The target is a lipocalin-like domain-containing protein from Flavobacterium.

Target sequence: MKKIGLLLFVLLLISCHSNVKKEDVTKLNGYWEIKQVKFSTGKTKDYKVNETIDYFELKDKHGFRQKVMPQFDGKFQTNGIRENIKVIEKNNAVFIEYNTKFGKWKEEIITIDDSTLVLKNKEKIEYTYKKFKPFSFK

Starting nanobody, numbered sequentially along the chain: QVQLQESGGGLVEAGGSLRLSCLGSGLTFGISLMGWFRQAPGKEREFVASIRISDGYTNYADSVKGRFTISRDNAKNTVYLQMSSLKPEDTAVYYCAGTAGLSSVVWGQGTQVTVSS

A model of the two together, with the target as the first chain:
Amino acid sequence: MKKIGLLLFVLLLISCHSNVKKEDVTKLNGYWEIKQVKFSTGKTKDYKVNETIDYFELKDKHGFRQKVMPQFDGKFQTNGIRENIKVIEKNNAVFIEYNTKFGKWKEEIITIDDSTLVLKNKEKIEYTYKKFKPFSFK
Amino acid sequence: QVQLQESGGGLVEAGGSLRLSCLGSGLTFGISLMGWFRQAPGKEREFVASIRISDGYTNYADSVKGRFTISRDNAKNTVYLQMSSLKPEDTAVYYCAGTAGLSSVVWGQGTQVTVSS
């Protein structure tokens, strides 16, 4: 028990090593709900009540991000505003580059899997998201 | 722990009116959408109406537009469904639903509405 538990813990630490590749970014597609912001000072802000979420659409490393509001009829309300994105790799790190009429910036993908997304900006602010599943009422 | 309690169901003649109420407890930090669904015997549960708690934005199924009105009273943690011009096809169990931070759906117990011809 203890030896098996220690082995599993060590394996989890190894799997948590940041090794995001360009191929992993297809998991970005879909809907993501912000759960936490961690500031460079170490302070955190948790999000418990969200009305909007982020939608990413990515094809061949190009696409957009859009803010949307889920509805009970399974539809999403939006203003139609899309932020163009491009996924780039630099120095063994993977970034989302945003290009809008209001500016250009990037965020590093720290973590991406089927349920979790962590993005980090140049001010070292980390944004933690969980995958949003469309409502099911059947 | 968020809980939803429905009331106001009953028997009513066609053309009549009923008001359903949904009282939420534990809502102060967990619910962003509330709404109503209904299920007739032998049918799947279907969307009826919803309201966003922060700004009151409403949405309705086409089958009830112009006849049903959803509203809220934030001081009482209550959402209402005012049903007017009721038809026999509105007969169903009506369920209140709410989202707990957009990650899950909480359901009430249901209240029967029966519309006689």
């Amino acid at each position: 028990m203890k030896k098996i538990g220690l082995l599993l813990f060590v394996l989890l630490l190894i799997s948590c090593h940041s090794n995001v590749k360009k191929e992993d970014v297809t998991k970005l597609n879909g809907y993501w709900e912000i759960k936490q912001v961690k500031f460079s000072t170490g302070k955190t802000k948790d999000y418990k009540v969200n009305e909007t979420i982020d939608y990413f659409e990515l094809k061949d490393k190009h696409g957009f991000r859009q803010k949307v509001m889920p509805q009970f009829d399974g539809k999403f309300q939006t203003n139609g505003i899309r932020e163009n994105i491009k996924v780039i790799e630099k120095n063994n790190a993977v970034f989302i580059e945003y290009n809008t009429k209001f500016g250009k910036w990037k965020e590093e993908i720290i973590t991406i899997d089927d349920s979790t997304l962590v993005l980090k900006n140049k001010e070292k602010i980390e944004y933690t998201y969980k995958k949003f599943k469309p409502f099911s009422f059947k | 722990q968020v809980q939803l309690q429905e009331s106001g169901g009953g028997l009513v003649e066609a053309g009549g009116s009923l008001r359903l109420s949904c009282l939420g407890s534990g809502l102060t930090f967990g619910i962003s959408l509330m709404g109503w669904f209904r299920q007739a015997p032998g049918k799947e549960r279907e969307f009826v109406a919803s309201i966003r708690i922060s700004d009151g934005y409403t949405n309705y199924a086409d089958s009830v537009k112009g006849r049903f009105t959803i509203s809220r009273d934030n001081a009482k943690n209550t959402v209402y469904l005012q049903m007017s011009s009721l038809k026999p096809e509105d007969t169903a169990v009506y369920y209140c639903a709410g989202t707990a931070g957009l990650s899950s759906v909480v359901w009430g117990q249901g209240t029967q509405v029966t519309v006689s011809s």

Every structure and binding effect we discuss comes from a prediction model, with nothing measured in the laboratory.

## Candidate 1: S32A and R52Y

We begin with S32A in CDR1 and R52Y in CDR2, and computed binding goes up. Ala32 gives up serine's hydrogen bond to the backbone of target Asn50. Tyr52 lies against target Glu51 and Met69, as arginine did, but trades a hydrogen bond with Gln77 for one with the Pro70 backbone. Elsewhere, binder Ser103 gains a hydrogen bond to target Lys35. We cannot divide the credit, and both substitutions enter the parent sequence, our best design so far.

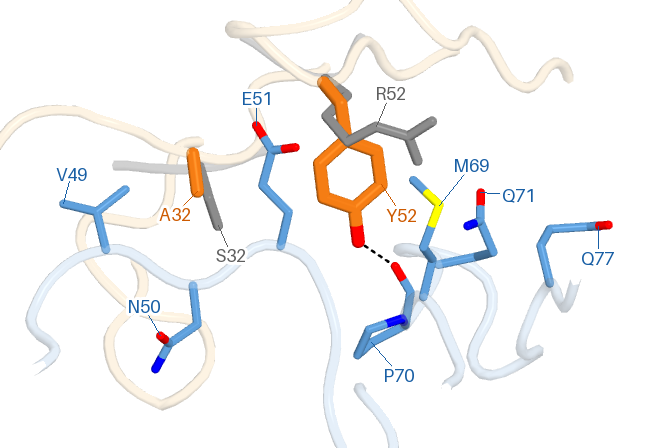
R52Y and S32A near target Asn50, Glu51, Met69, Pro70 and Gln77, with old side chains gray, new ones orange and target residues blue. The close-ups each come from a single predicted structure, whose polar contacts are dashed; only those that persist from model to model count as bonds in the text.

## Candidate 2: L33R and S54N

L33R in CDR1 with S54N in CDR2 is expected to hurt badly. In the parent sequence, Leu33 rests on target Phe72 and Ser54 hydrogen-bonds to target Glu51. The candidate cannot be placed reliably, so we can only suspect that a charge suits the hydrophobic site poorly.

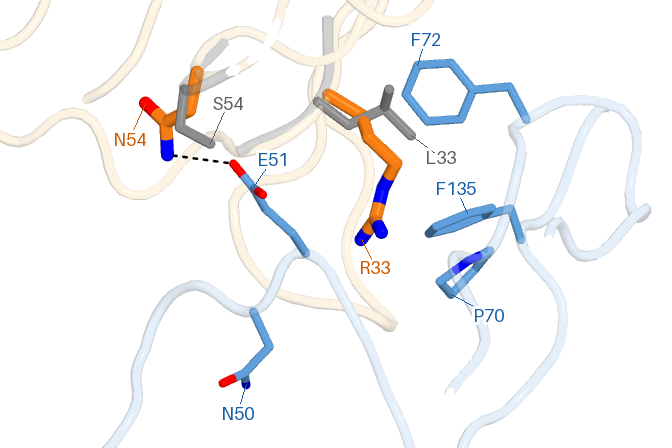
L33R and S54N with target Glu51, Phe72 and Phe135.

## Candidate 3: S103E

With S103E in CDR3, computed binding goes down. Serine hydrogen-bonds to target Lys35, so you might expect glutamate to form a salt bridge. Repulsion from nearby target Glu33 could interfere, but we have no dependable structure to check.

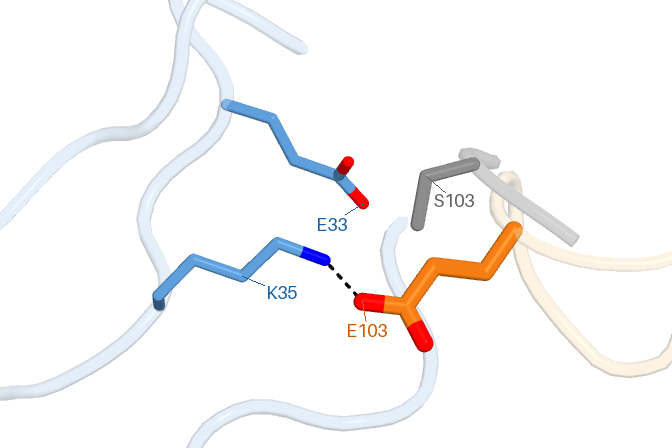
S103E beside target Glu33 and Lys35.

## Candidate 4: L33I and L102I

L33I in CDR1 and L102I in CDR3 together come out behind in the prediction. Ile33 still meets target Phe72. Ile102 contacts target Glu33 and Phe132 but loses leucine's packing against Asn50, Glu51, Pro70 and Phe135. Branching closer to the backbone may fit less well, though neither substitution is tested alone.

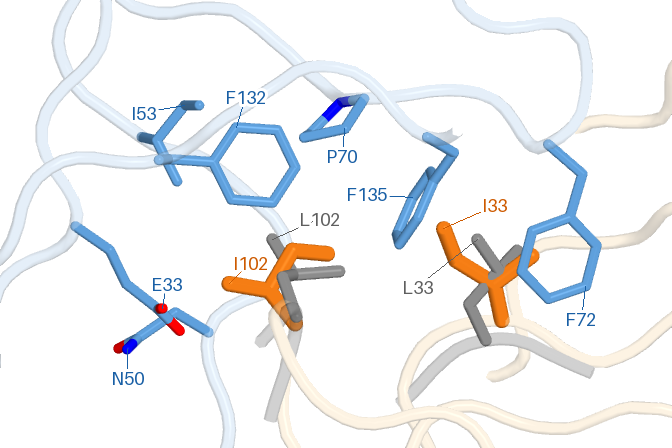
L102I and L33I among target Glu33, Pro70, Phe72, Phe132 and Phe135.

## Candidate 5: G30L and S54R

G30L in CDR1 with S54R in CDR2 is computed to be favorable. Leu30, like glycine, only grazes the target. Arg54 keeps the backbone hydrogen bond to target Glu51 and replaces serine's side-chain bond with packing. Binder Leu33 now reaches target Phe135, and the backbone of binder Asp55 bonds to Glu51, although the bond to target Lys35 disappears. The benefit may therefore be partly indirect. Both substitutions join the parent sequence.

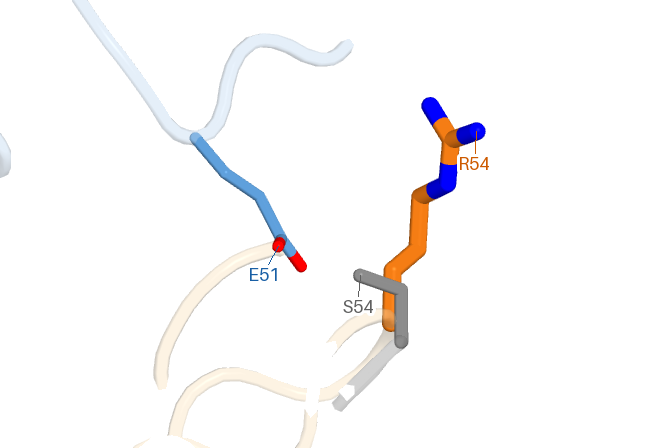
S54R beside target Glu51.

## Candidate 6: A100V

A100V in CDR3 leaves computed binding essentially unchanged. Neither side chain makes lasting contact with the target, so the added bulk probably has nothing to engage. We keep alanine.

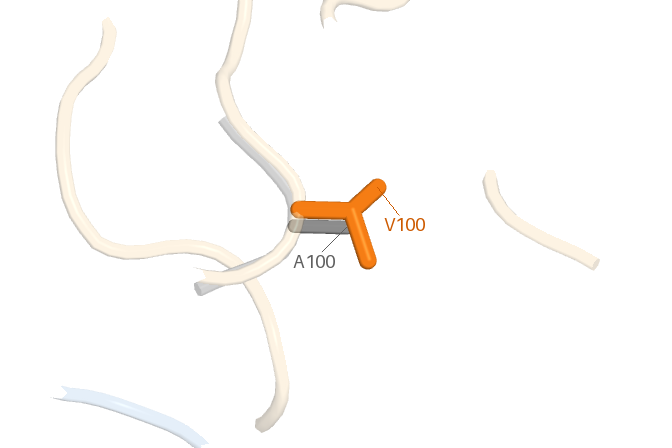
A100V, with no target residue close enough to draw.

## Candidate 7: Y52K and A97P

Y52K in CDR2 with A97P in CDR3 comes out far behind in the prediction. These replace the tyrosine lying across target Glu51, Met69 and Pro70, and the alanine against target Phe72. Losing the ring or constraining the backbone could be responsible, but the candidate's placement is too uncertain to tell.

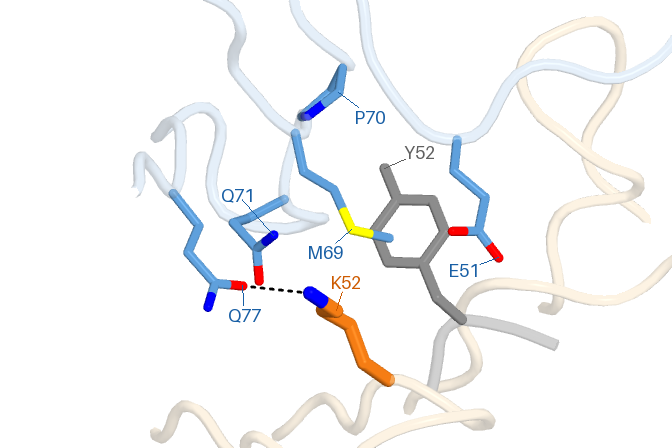
Y52K with target Glu51, Met69 and Pro70.

## Candidate 8: Y57T and L102P

Combining Y57T in CDR2 with L102P in CDR3 is expected to hurt. Tyr57 covers target Met69, Gln71 and Gln77 and hydrogen-bonds to the last, whereas threonine scarcely reaches Gln77. Leu102 nestles among target Asn50, Pro70, Phe132 and Phe135, whereas proline only brushes target Glu33 and Lys35. Both replacements seem too short for these surfaces.

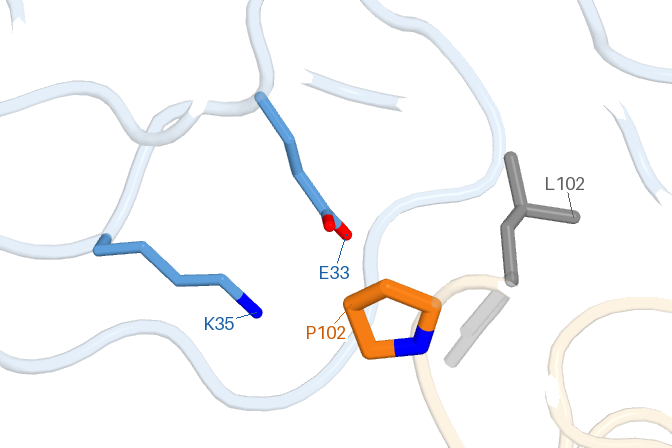
L102P near target Glu33 and Lys35, with the old binder laid onto the new pose.

## Candidate 9: F29S and L33Q

With F29S and L33Q, both in CDR1, computed binding drops sharply. Binder position 29 only skims target Val49 either way. Gln33 keeps contact with target Phe72 and hydrogen-bonds to the Pro70 and Phe72 backbone, but loses leucine's contact with Phe135. Those new bonds may not repay the cost of taking an amide out of water.

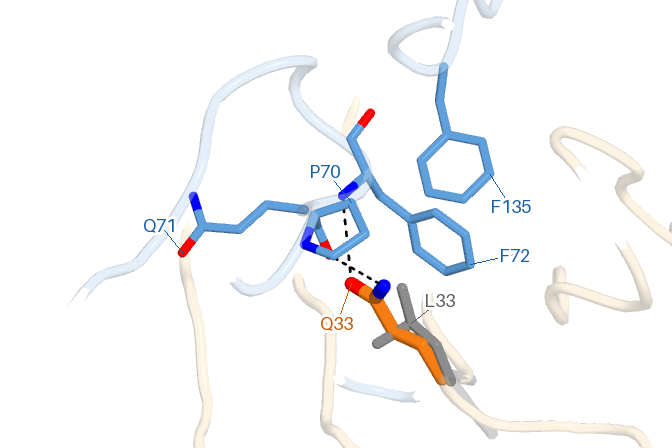
L33Q among target Pro70, Gln71, Phe72 and Phe135.

## Candidate 10: Y52N and I53F

The CDR2 pair Y52N and I53F is computed to be unfavorable. Asn52 stays against target Met69 and hydrogen-bonds to Gln71 and Gln77, but gives up tyrosine's contacts with Glu51 and Pro70. Binder Ile53 hardly reaches Glu51, and phenylalanine finds no stable partner. Binder Arg54 gains a salt bridge to Glu51, yet it and Asp55 lose their backbone bonds there, suggesting a less well seated loop.

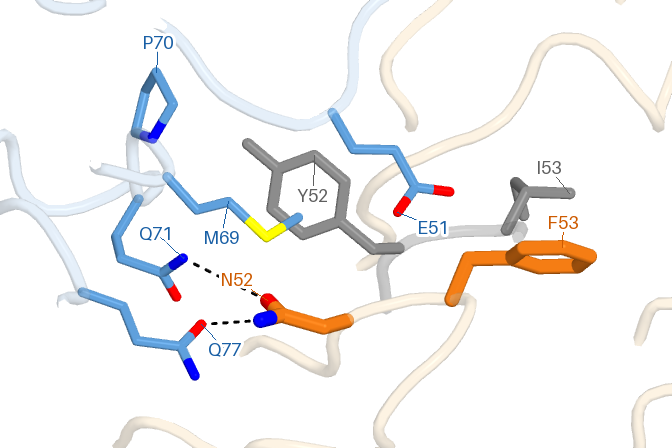
Y52N and I53F near target Glu51, Met69, Pro70, Gln71 and Gln77.

## Candidate 11: G35L and Y52N

Y52N returns alongside G35L in CDR1, and computed binding falls steeply. No trustworthy arrangement of the complex emerges. Binder Gly35 sits at the edge of target Phe72, so leucine might crowd that ring, compounding the loss of the tyrosine.

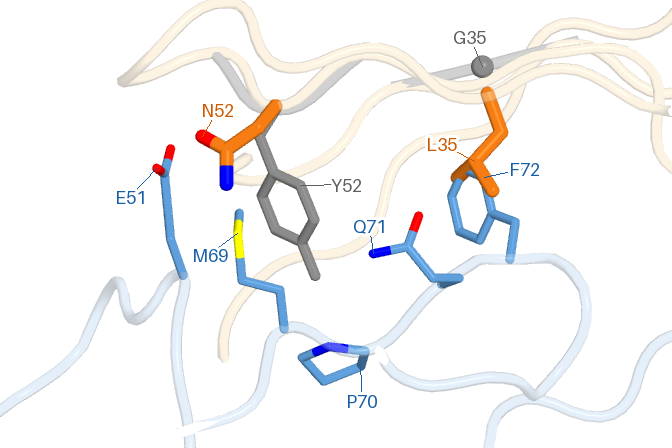
Y52N and G35L laid onto the earlier design's pose, near target Glu51, Met69, Pro70 and Phe72.

## Candidate 12: D55S

D55S in CDR2 comes out ahead in the prediction. Aspartate holds a negative charge close to target Glu51. Serine keeps the backbone hydrogen bond to that glutamate and adds one through its hydroxyl. Here we can credit a single substitution, which probably works by exchanging repulsion for attraction. Ser55 enters the parent sequence.

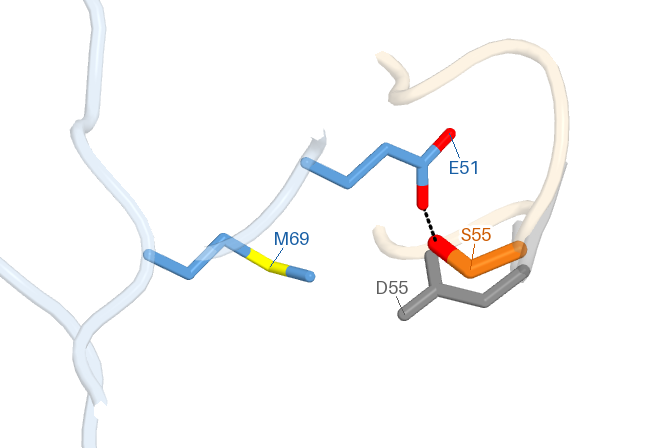
D55S beside target Glu51 and Met69.

## Candidate 13: N59P

N59P in CDR2 is expected to hurt. Asparagine's hydrogen bond to target Asp73 gives way to proline resting against target Gln71, and binder Ala97 loses touch with target Phe72. The new packing apparently does not compensate.

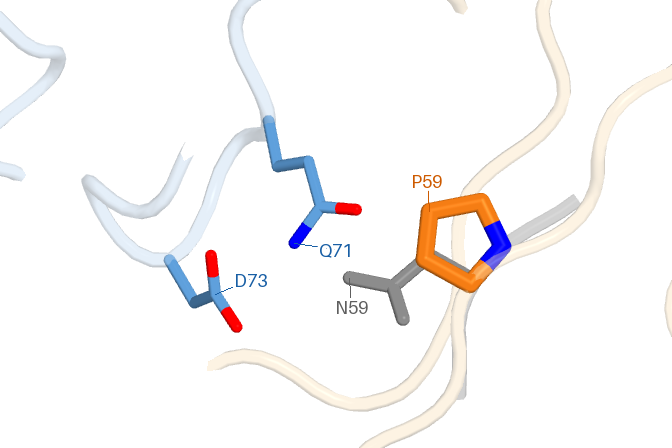
N59P with target Gln71 and Asp73.

## Candidate 14: L33R

Now we see L33R alone in CDR1, and it is computed to be strongly unfavorable. Arginine retains leucine's contacts with target Phe72 and Phe135 and even hydrogen-bonds to the Pro70 backbone. However, binder Tyr52 loses its packing against Pro70, as does binder Ala97 against Phe72. Burying a long, charged side chain here likely costs more than the bond returns.

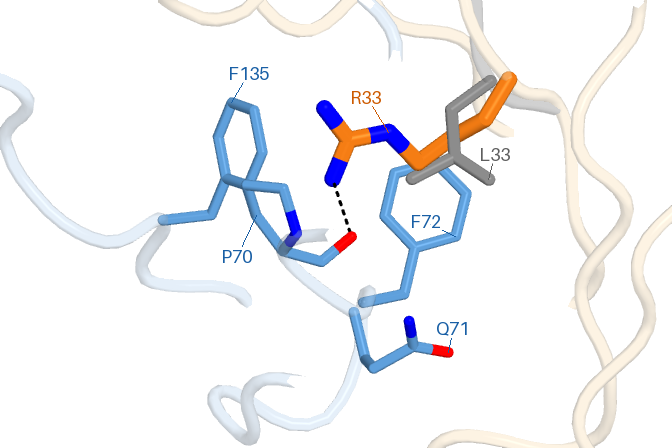
L33R among target Pro70, Gln71, Phe72 and Phe135.

## Candidate 15: N59E

N59E in CDR2 sends computed binding down. Glutamate only grazes target Gln71 and Gln77, and target Asp73 loses both its hydrogen bond from asparagine and its contact with binder Phe47. Like proline, glutamate offers no donor for that bond, which may explain both results.

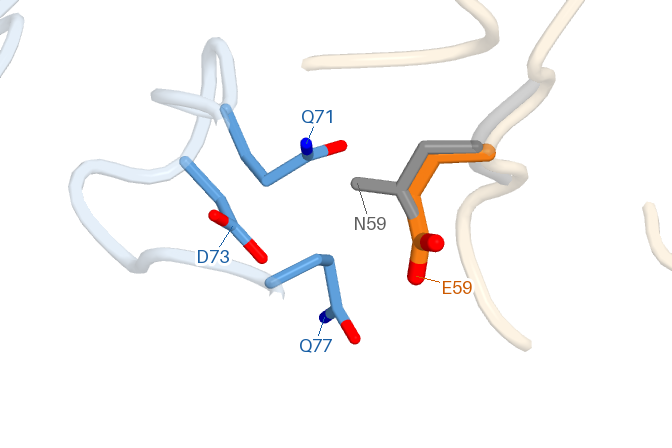
N59E near target Gln71, Asp73 and Gln77.

## Candidate 16: L30Y and S55R

L30Y in CDR1 with S55R in CDR2 comes out behind in the prediction. Leu30 by now leans on target Lys48, and tyrosine extends that contact to Val49. Arg55 keeps the backbone bond to target Glu51 and swaps the hydroxyl's bond for packing and a salt bridge. These contacts look attractive and do not explain the result.

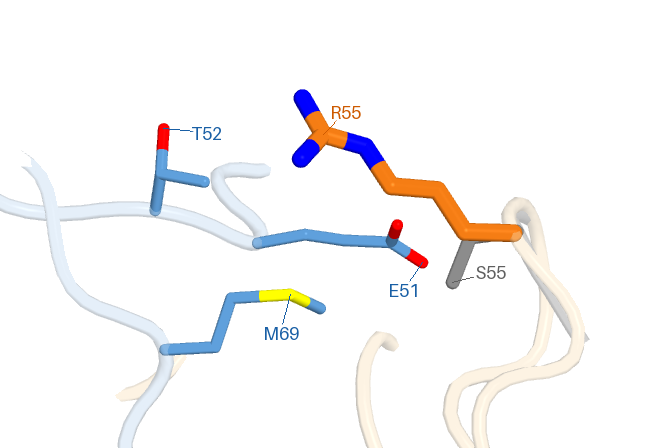
S55R beside target Glu51, Thr52 and Met69.

## What this target wants

Our best design is candidate 12, carrying G30L, S32A, R52Y, S54R and D55S. It comes out far ahead of the start in the prediction, with moderate confidence in its modelled interface.

Final sequence: QVQLQESGGGLVEAGGSLRLSCLGSGLTFLIALMGWFRQAPGKEREFVASIYIRSGYTNYADSVKGRFTISRDNAKNTVYLQMSSLKPEDTAVYYCAGTAGLSSVVWGQGTQVTVSS

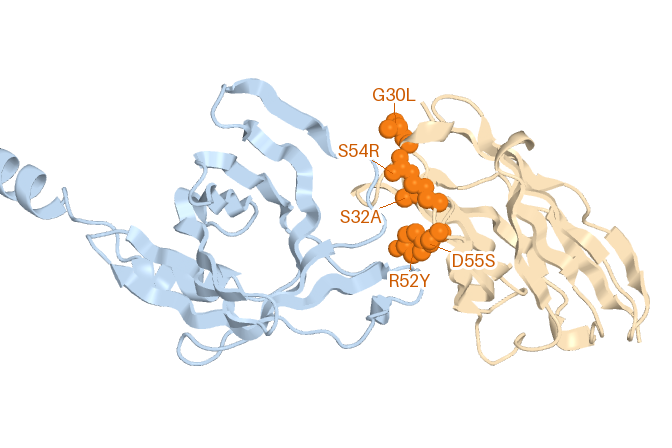
The whole final complex, with the target pale blue, the binder pale orange and side chains that differ from the start as orange spheres.

The predictions favor a hydrophobic surface around target Phe72, Phe135 and Phe137. Binder Leu33, Ala97, Thr99 and Val105 supply it, together with framework Phe37, Phe47 and Trp107. Leucine at binder position 102 extends that surface to target Pro70 and Phe132.

In CDR2, they favor tyrosines at 52 and 57, which lie against target Met69 while hydrogen-bonding to the Pro70 backbone and Gln77, respectively. Neutral donors appear to suit the target's acids, with binder Ser55 facing Glu51 and binder Asn59 facing Asp73. The binder backbone at 54 and 55 also holds Glu51.

They disfavor arginine at binder position 33, proline at 59, and acidic side chains at 55, 59 and 103. Paired substitutions also argue, less directly, against glutamine at 33, bulk at 35, and replacing Tyr52, Tyr57 or Leu102. Overall, the predictions favor preserving the hydrophobic fit over adding a hydrogen bond or salt bridge that disturbs it.